The target is a PqqD family peptide modification chaperone from Cyanophyceae.

Target sequence: MSVLKAAPAITVDSTVVCIGNQVSSSLEDGAVLLDLDSGVYYGLNSIGFYIWTLMKSPIRIGHLLSCLLEDYEVDPQVCEQEVLDLARSLASEGLIQVVTEACP

Starting antibody Fv, numbered sequentially along each chain: VH: QVHLVQSGSELKKPGASVKVSCKASGYSFTYLNIKWVRQAPGQGLEWMGWIFALIGKTAYAQGFTGRFVFSLDTSVDTAFLEISSLKTEDTGIYYCATEPPPDLYVGGGDDSSRDVWGRGTLVTVSS VL: QSVLTQPPSASGTPGQSVNISCSGSSSNIGRYGVYWYQQLPGTAPKLLIYRNNNHLSGVPDRFSGSKSDTSASLAISGLRSEDEADYYCATADSGLKAFLFGGGTKLTVL

The predicted pose of the binder on its target:
């Protein structure tokens, strides 16, 4: 069995940004995000879509968490885990990337 | 669960046209992104492109931007592939496929209905 | 020649393990999640693995996917005769702005 190396781990210190060519369409309680190049699409709930819009510009995960905690009444530790899980899923689909320097 | 039922085999002569249908059931058709895939005899799978009513967009892979047209009729939950000016090299099986949207949640969700294919429509073009 | 390169064939005996490779580039496998499809003779393709190593419901644990840099691999352990099929890797490509299938690998179980 061969275990290939994954992309660098995403942590609260990571800076991420959306990449590629996507469009969204609103749903009652969230959005559909479509990758125009591949035709693959994703369902996002309202919080997931908000996170996606924050990633349109390079953003440190820790700062993103601060934005969420200002706007939503959630347990900070649960919020951190959910954001990291989302970011890792988005990265695995090629929808975001980790930038090595926040300000090149 | 989404089901895709494709129209039956077609035998055509070069220069004719064909319209393959792909009827969906079990989910609102507007939320399905219908993809088309060709498989020539003895060959691999070729991605042709997609059509998505919710977004109001279509895309065609390179090589499929001319004689191939995707369309929808949402009143009967049916997608169509029309091929005009048929050539013998158009012979093959044409599949429609889709994944229904996952439950609305973070990370693009998963379930057993994410990958749905029609059985394929054999189009034979011979002189 | 497919942009995603797979060996045209692979073989094994019942109970063995086999790996099917898929070689690409930074514009496809190096960037996007990898999908694996199984096509049994005379049937439509069936998705087994998505986003590198996530199983669809009902796919046995003996199928596993992995990816490193610009390559991906499908591992099948405990081979069974019903695993005899064609296997395709697939992923998006940013340069071509398209989803792509690999050329396919015909797996024979001896």

Nothing here is measured in a lab: all structures and outcomes are computed predictions.

Problem: Suppose someone swaps in heavy Lys57Arg + Pro100Lys + Gly107Ser + light Arg51Lys. Heavy Lys57 rests on target Leu36, heavy Pro100 and Gly107 only graze the target, and light Arg51 forms a salt bridge with target Glu93. Is that an upgrade for binding?

Solution: No, a predicted downgrade, so the starting design remains the incumbent. The mutant has no reliable pose. The shorter lysine may reach target Glu93 less well, but any of the mutations could be responsible.

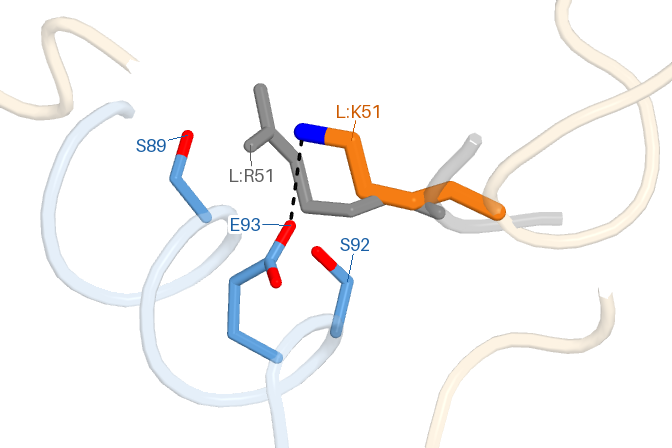
Light Arg51Lys, with the old side chain gray, the new one orange and target Ser89, Ser92 and Glu93 blue. Only one of the repeated predictions is pictured each time, with dashes for its possible hydrogen bonds; the text follows the consensus of the predictions, so the two can differ.

Problem: Heavy Asp103 has no consistent target contact. Would one anticipate that the Asp103Gln mutant binds less well than the incumbent?

Solution: No, comparable binding is predicted, and the incumbent stays. The glutamine only brushes target Gly43, Leu44 and Asn45, probably too lightly to matter.

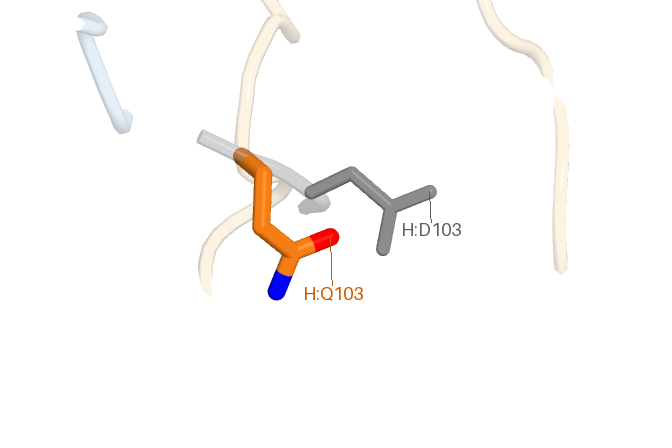
Heavy Asp103Gln, with no target residue near enough to draw.

Problem: Heavy Trp50, in CDR-H2, lies against target Leu34, Leu36 and Gly39. After Trp50Thr, does the antibody bind more or less avidly?

Solution: Less avidly, the prediction says, and the mutation is dropped. No dependable pose emerges. Threonine is probably too small to cover the largely nonpolar patch beneath the indole ring.

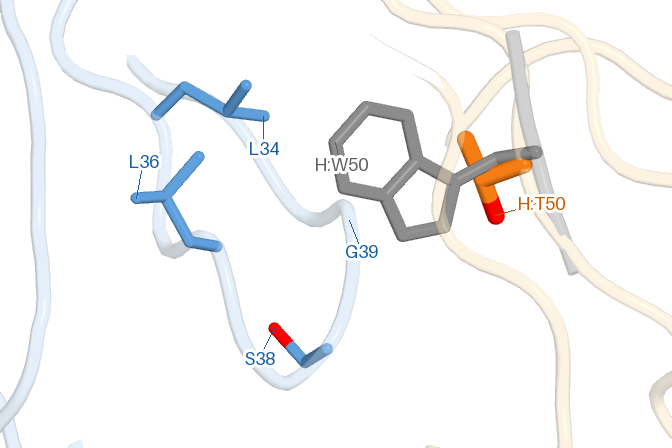
Heavy Trp50Thr laid onto the earlier pose, beside target Leu34, Leu36, Ser38 and Gly39.

Problem: Heavy Asn33 hydrogen-bonds to the backbone of target Gly39, heavy Phe52 contacts target Val32, Leu34 and Tyr41, and heavy Gly107 and Gly108 skim the surface. What consequence does heavy Asn33Met + Phe52Leu + Gly107Phe + Gly108Leu have for binding?

Solution: Predicted binding becomes weaker, and the incumbent stands. The mutant cannot be placed with confidence. Losing a polar amide, an aromatic ring or the flexibility of the glycines could each contribute.

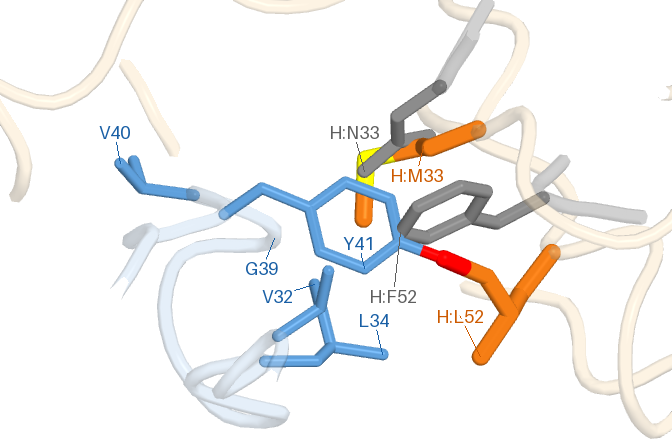
Heavy Asn33Met + Phe52Leu near target Val32, Leu34, Gly39 and Tyr41.

Problem: Heavy Val106, in CDR-H3, touches target Leu86. Does Val106Phe render the antibody less effective at binding?

Solution: No, it is predicted to be about equally effective, and the mutation is not kept. The ring reaches target Ile47, Ile51, Cys79, Glu82 and Val83, and the residue makes a backbone hydrogen bond with target Asn45. Light Ala92 also meets target Ser38. These added contacts do not explain the flat result.

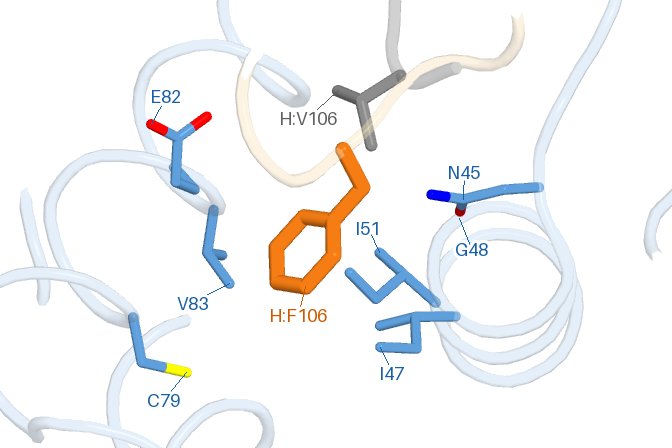
Heavy Val106Phe among target Asn45, Ile47, Ile51, Cys79, Glu82 and Val83.

Problem: Heavy Lys57 and Leu104 touch target Leu36 and Leu27 respectively, heavy Arg114 has no regular partner, and light Phe99 covers target Ser38 and Val40. Can you identify the impact of heavy Lys57Ile + Leu104Ile + Arg114Lys + light Phe99Asn on binding strength?

Solution: Computed binding strength decreases, and the set is discarded. With the pose uncertain, lost aromatic packing at light 99 and altered branching at heavy 104 are only candidate causes.

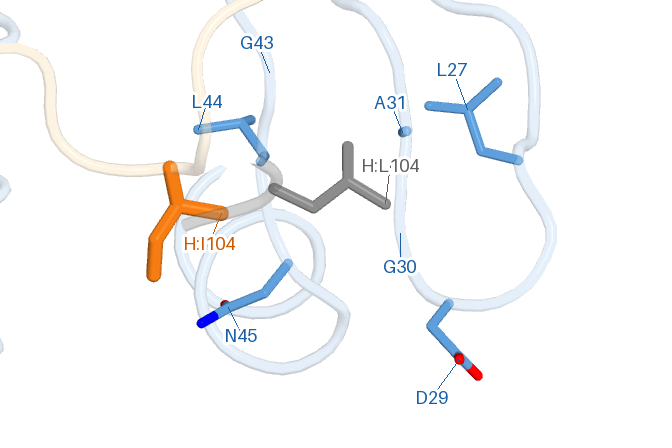
Heavy Leu104Ile laid onto the earlier pose, near target Leu27, Gly43, Leu44 and Asn45.

Problem: Suppose someone swaps in light Phe99Ile alone, replacing the CDR-L3 ring that covers target Ser38 and Val40. Would that be an upgrade?

Solution: No, a downgrade is predicted, so phenylalanine stays. There is no trustworthy pose to inspect. Since isoleucine is also hydrophobic, the ring's size or flat shape probably matters.

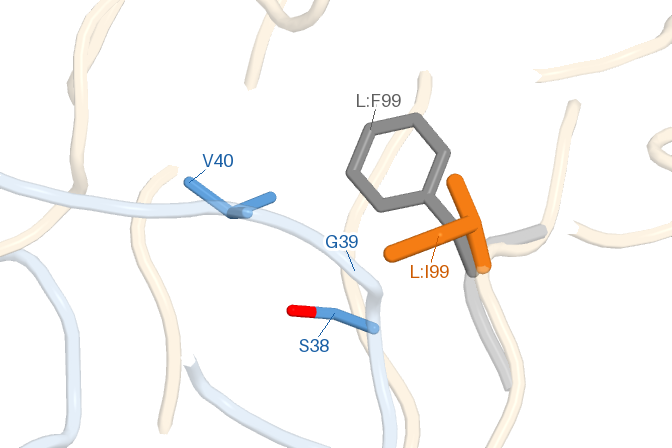
Light Phe99Ile laid onto the earlier pose, beside target Ser38, Gly39 and Val40.

Problem: Heavy Tyr31 leans on target Leu27 and has a backbone hydrogen bond with target Tyr41. Heavy Lys57 meets target Leu36, heavy Gly108 grazes target Tyr42 and Gly43, and light Lys97 touches target Asp37. Would one anticipate poorer binding from heavy Tyr31Leu + Lys57Leu + Gly108Ser + light Lys97Ile?

Solution: Yes, weaker binding is expected, and the incumbent holds. The pose is unresolved. Removing an aromatic ring, or a positive charge beside target Asp37, may be costly, though neither change is isolated.

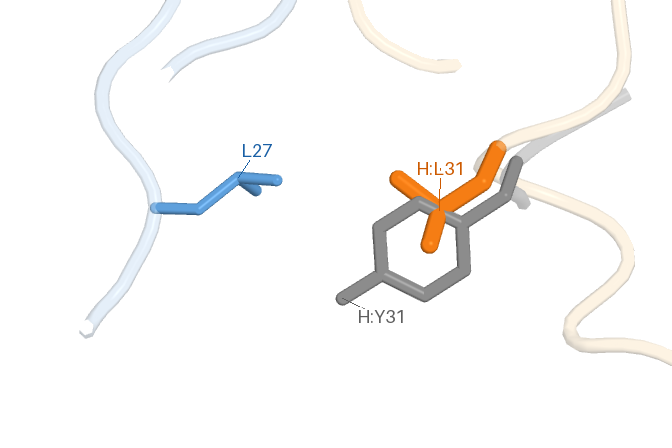
Heavy Tyr31Leu beside target Leu27.

Problem: Heavy Pro102, in CDR-H3, makes only glancing contact with target Gly43. After Pro102Val, does the antibody bind more or less avidly?

Solution: Far more avidly, by prediction, and this mutant becomes the incumbent. Heavy Val102 forms backbone-to-backbone hydrogen bonds with target Tyr41 and Gly43 and sits against target Tyr42. Proline has no backbone NH and restricts the chain, so valine probably frees the loop to pair with this target strand.

The pose also shifts. Heavy Tyr31 trades its hydrogen bond for packing against target Val32 and Tyr41, while heavy Trp50 leaves target Leu34 and Leu36 and gains Ser38.

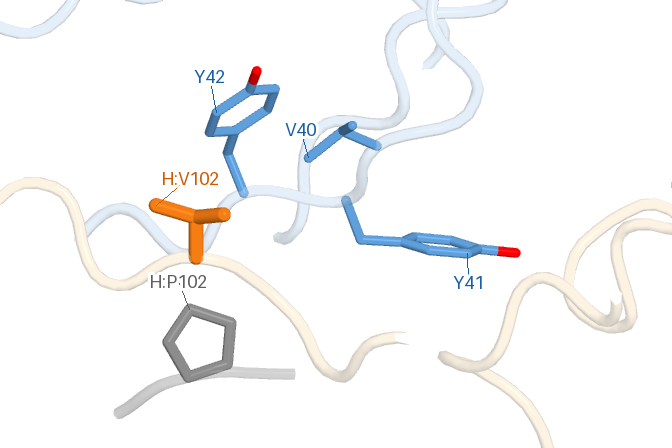
Heavy Pro102Val beside target Val40, Tyr41 and Tyr42, with the old binder laid onto the new pose.

Problem: Heavy Tyr31 now contacts target Leu27, Val32 and Tyr41, and heavy Pro101 lies against target Tyr41 and Tyr42. Light Arg31 touches target Ile19 and hydrogen-bonds to the target Gly94 backbone, while light Lys97 forms a salt bridge with target Asp37. What consequence does heavy Tyr31Val + Pro101Ile + light Arg31Glu + Lys97Asn have?

Solution: Modelled binding becomes much weaker, so the incumbent stays. No convincing pose is found. Reduced aromatic packing, a changed loop shape and the loss of the charge pair are all plausible causes.

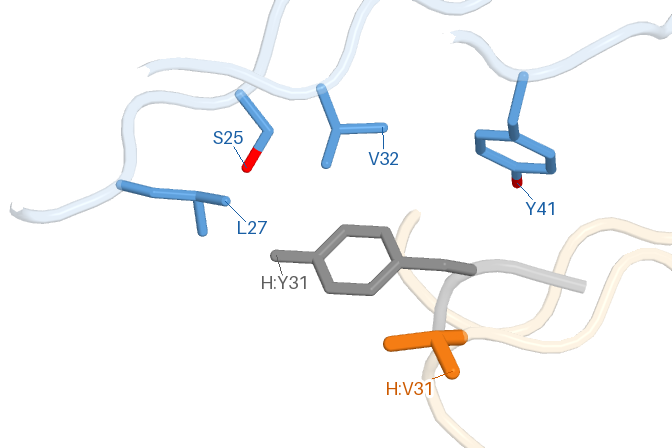
Heavy Tyr31Val laid onto the earlier pose, near target Ser25, Leu27, Val32 and Tyr41.

Problem: In the incumbent, heavy Leu104 nestles against target Tyr42 and Leu44. Does Leu104Ile alone render the antibody less effective at binding?

Solution: Yes, far less effective in the prediction, and leucine is retained. Isoleucine keeps both partners and adds target Leu86, Ser89, Leu90 and Glu93. Meanwhile heavy Pro101 loses target Tyr42, and light Arg31 loses target Ile19 and Gly94. The contacts do not clearly explain so large a drop. Branching next to the backbone may strain the neighbouring strand pairing.

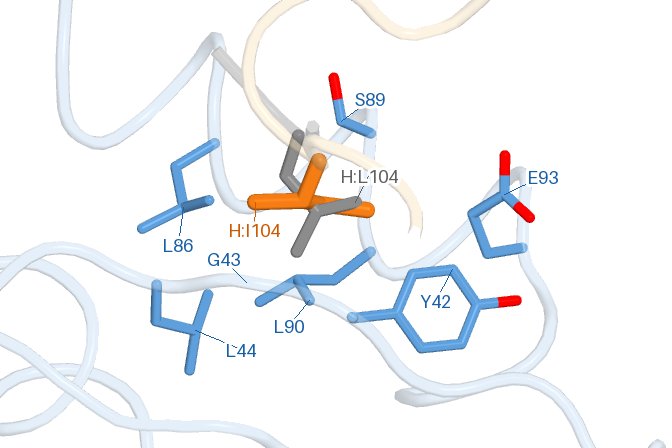
Heavy Leu104Ile among target Tyr42, Leu44, Leu86, Ser89, Leu90 and Glu93.

Problem: Heavy Tyr31 covers target Leu27, Val32 and Tyr41, and light Tyr32 touches target Ser38. Light Asp93 grazes target Asp37, the salt-bridge partner of light Lys97. Can you identify the impact of heavy Tyr31Arg + light Tyr32Trp + Asp93Gly + Lys97Arg?

Solution: Predicted binding strength decreases sharply, and the incumbent is unchanged. The mutant lacks a credible pose. A charged arginine at heavy 31 may suit its nonpolar surroundings poorly, but the other mutations cannot be excluded.

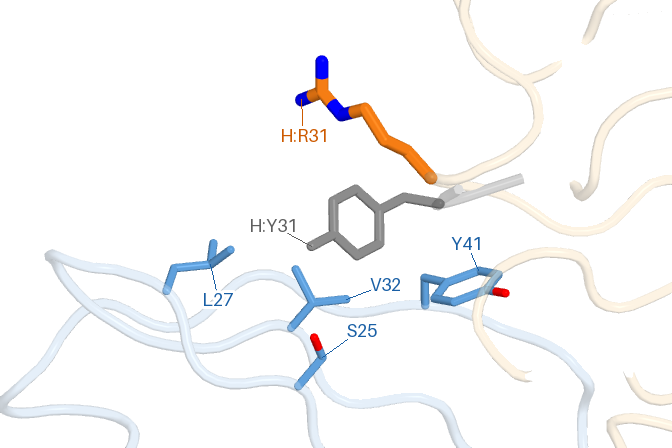
Heavy Tyr31Arg laid onto the earlier pose, near target Ser25, Leu27, Val32 and Tyr41.

Problem: Suppose someone swaps in heavy Tyr105Asn, where the CDR-H3 tyrosine rests on target Leu44, Asn45 and Leu86. Would that be an upgrade?

Solution: Yes, a predicted upgrade, and it joins heavy Pro102Val in the incumbent. The asparagine gives up target Leu86, keeps the other partners and hydrogen-bonds to the backbone of target Asn45. A compact amide seems to suit this stretch of backbone better than a bulky ring.

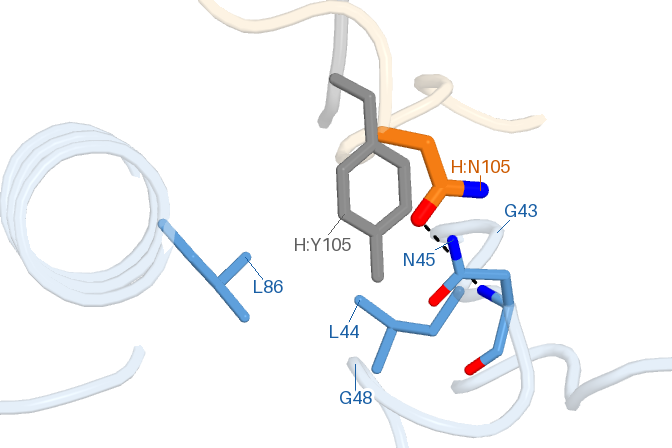
Heavy Tyr105Asn near target Leu44, Asn45 and Leu86.

Problem: Heavy Asp103 now skims target Gly43, and heavy Val106 has no stable contact. Light Tyr32 touches target Ser38, and light Lys97 pairs with target Asp37. Would one anticipate that heavy Asp103Gln + Val106Phe + light Tyr32Asn + Lys97Arg binds less well than the incumbent?

Solution: No, better binding is expected, and all four mutations are kept. Heavy Gln103 settles on target Gly43. Heavy Phe106 lies among target Ile47, Ile51, Cys79, Glu82 and Val83, with a backbone hydrogen bond to target Asn45. Light Asn32 only brushes target Ser38, while light Arg97 preserves the salt bridge and adds target Leu36.

Elsewhere, heavy Gly107 gains a backbone hydrogen bond with target Glu82, heavy Leu104 exchanges target Leu44 for Glu93, and light Arg31 releases target Ile19 and Gly94. Broader packing may explain the gain, but no single mutation earns the credit. Each heavy mutation makes little difference alone in the starting design.

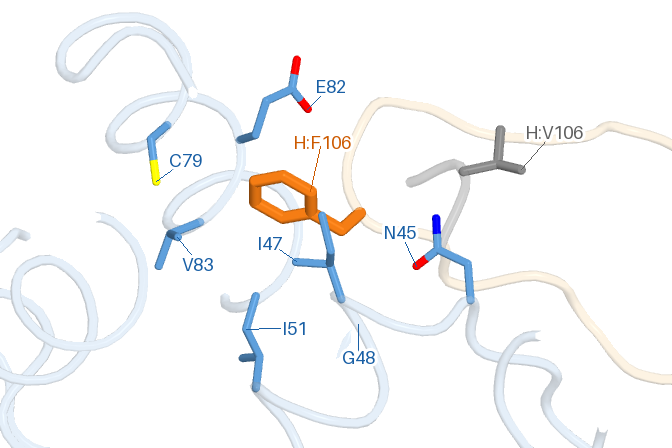
Heavy Val106Phe among target Asn45, Ile47, Ile51, Cys79, Glu82 and Val83, with the old binder laid onto the new pose.

The best design overall carries heavy Pro102Val + Asp103Gln + Tyr105Asn + Val106Phe + light Tyr32Asn + Lys97Arg. It is predicted to bind far better than the start, with a confidently modelled interface.

Final sequence: VH: QVHLVQSGSELKKPGASVKVSCKASGYSFTYLNIKWVRQAPGQGLEWMGWIFALIGKTAYAQGFTGRFVFSLDTSVDTAFLEISSLKTEDTGIYYCATEPPVQLNFGGGDDSSRDVWGRGTLVTVSS VL: QSVLTQPPSASGTPGQSVNISCSGSSSNIGRNGVYWYQQLPGTAPKLLIYRNNNHLSGVPDRFSGSKSDTSASLAISGLRSEDEADYYCATADSGLRAFLFGGGTKLTVL

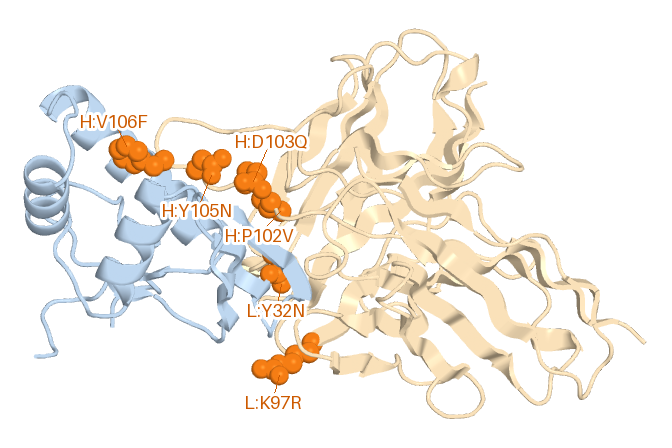
The final complex, with the target pale blue, the binder pale orange and side chains that differ from the start as orange spheres.

The predictions chiefly favor a CDR-H3 whose backbone pairs with the target strand from Tyr41 to Gly43. That means valine over proline at heavy 102, probably for its backbone NH, along with leucine at heavy 104 and a small hydrogen-bonding amide at heavy 105. Phenylalanine at heavy 106 fits a mostly nonpolar patch on the target's helices, though it accompanies a gain only in combination.

Around this core, the predictions favor aromatic rings at heavy 50 and light 99, although the latter is not among the final contacts. Less certain, because they change only in groups, are heavy Tyr31 and Phe52 over the target's Leu27, Val32, Leu34 and Tyr41, heavy Asn33 at the target Gly39 backbone, and a positive charge at light 97 facing target Asp37.

The changes to avoid are shrinking those aromatics, restoring proline at heavy 102 and placing isoleucine at heavy 104, where touching more of the target comes with much weaker predicted binding.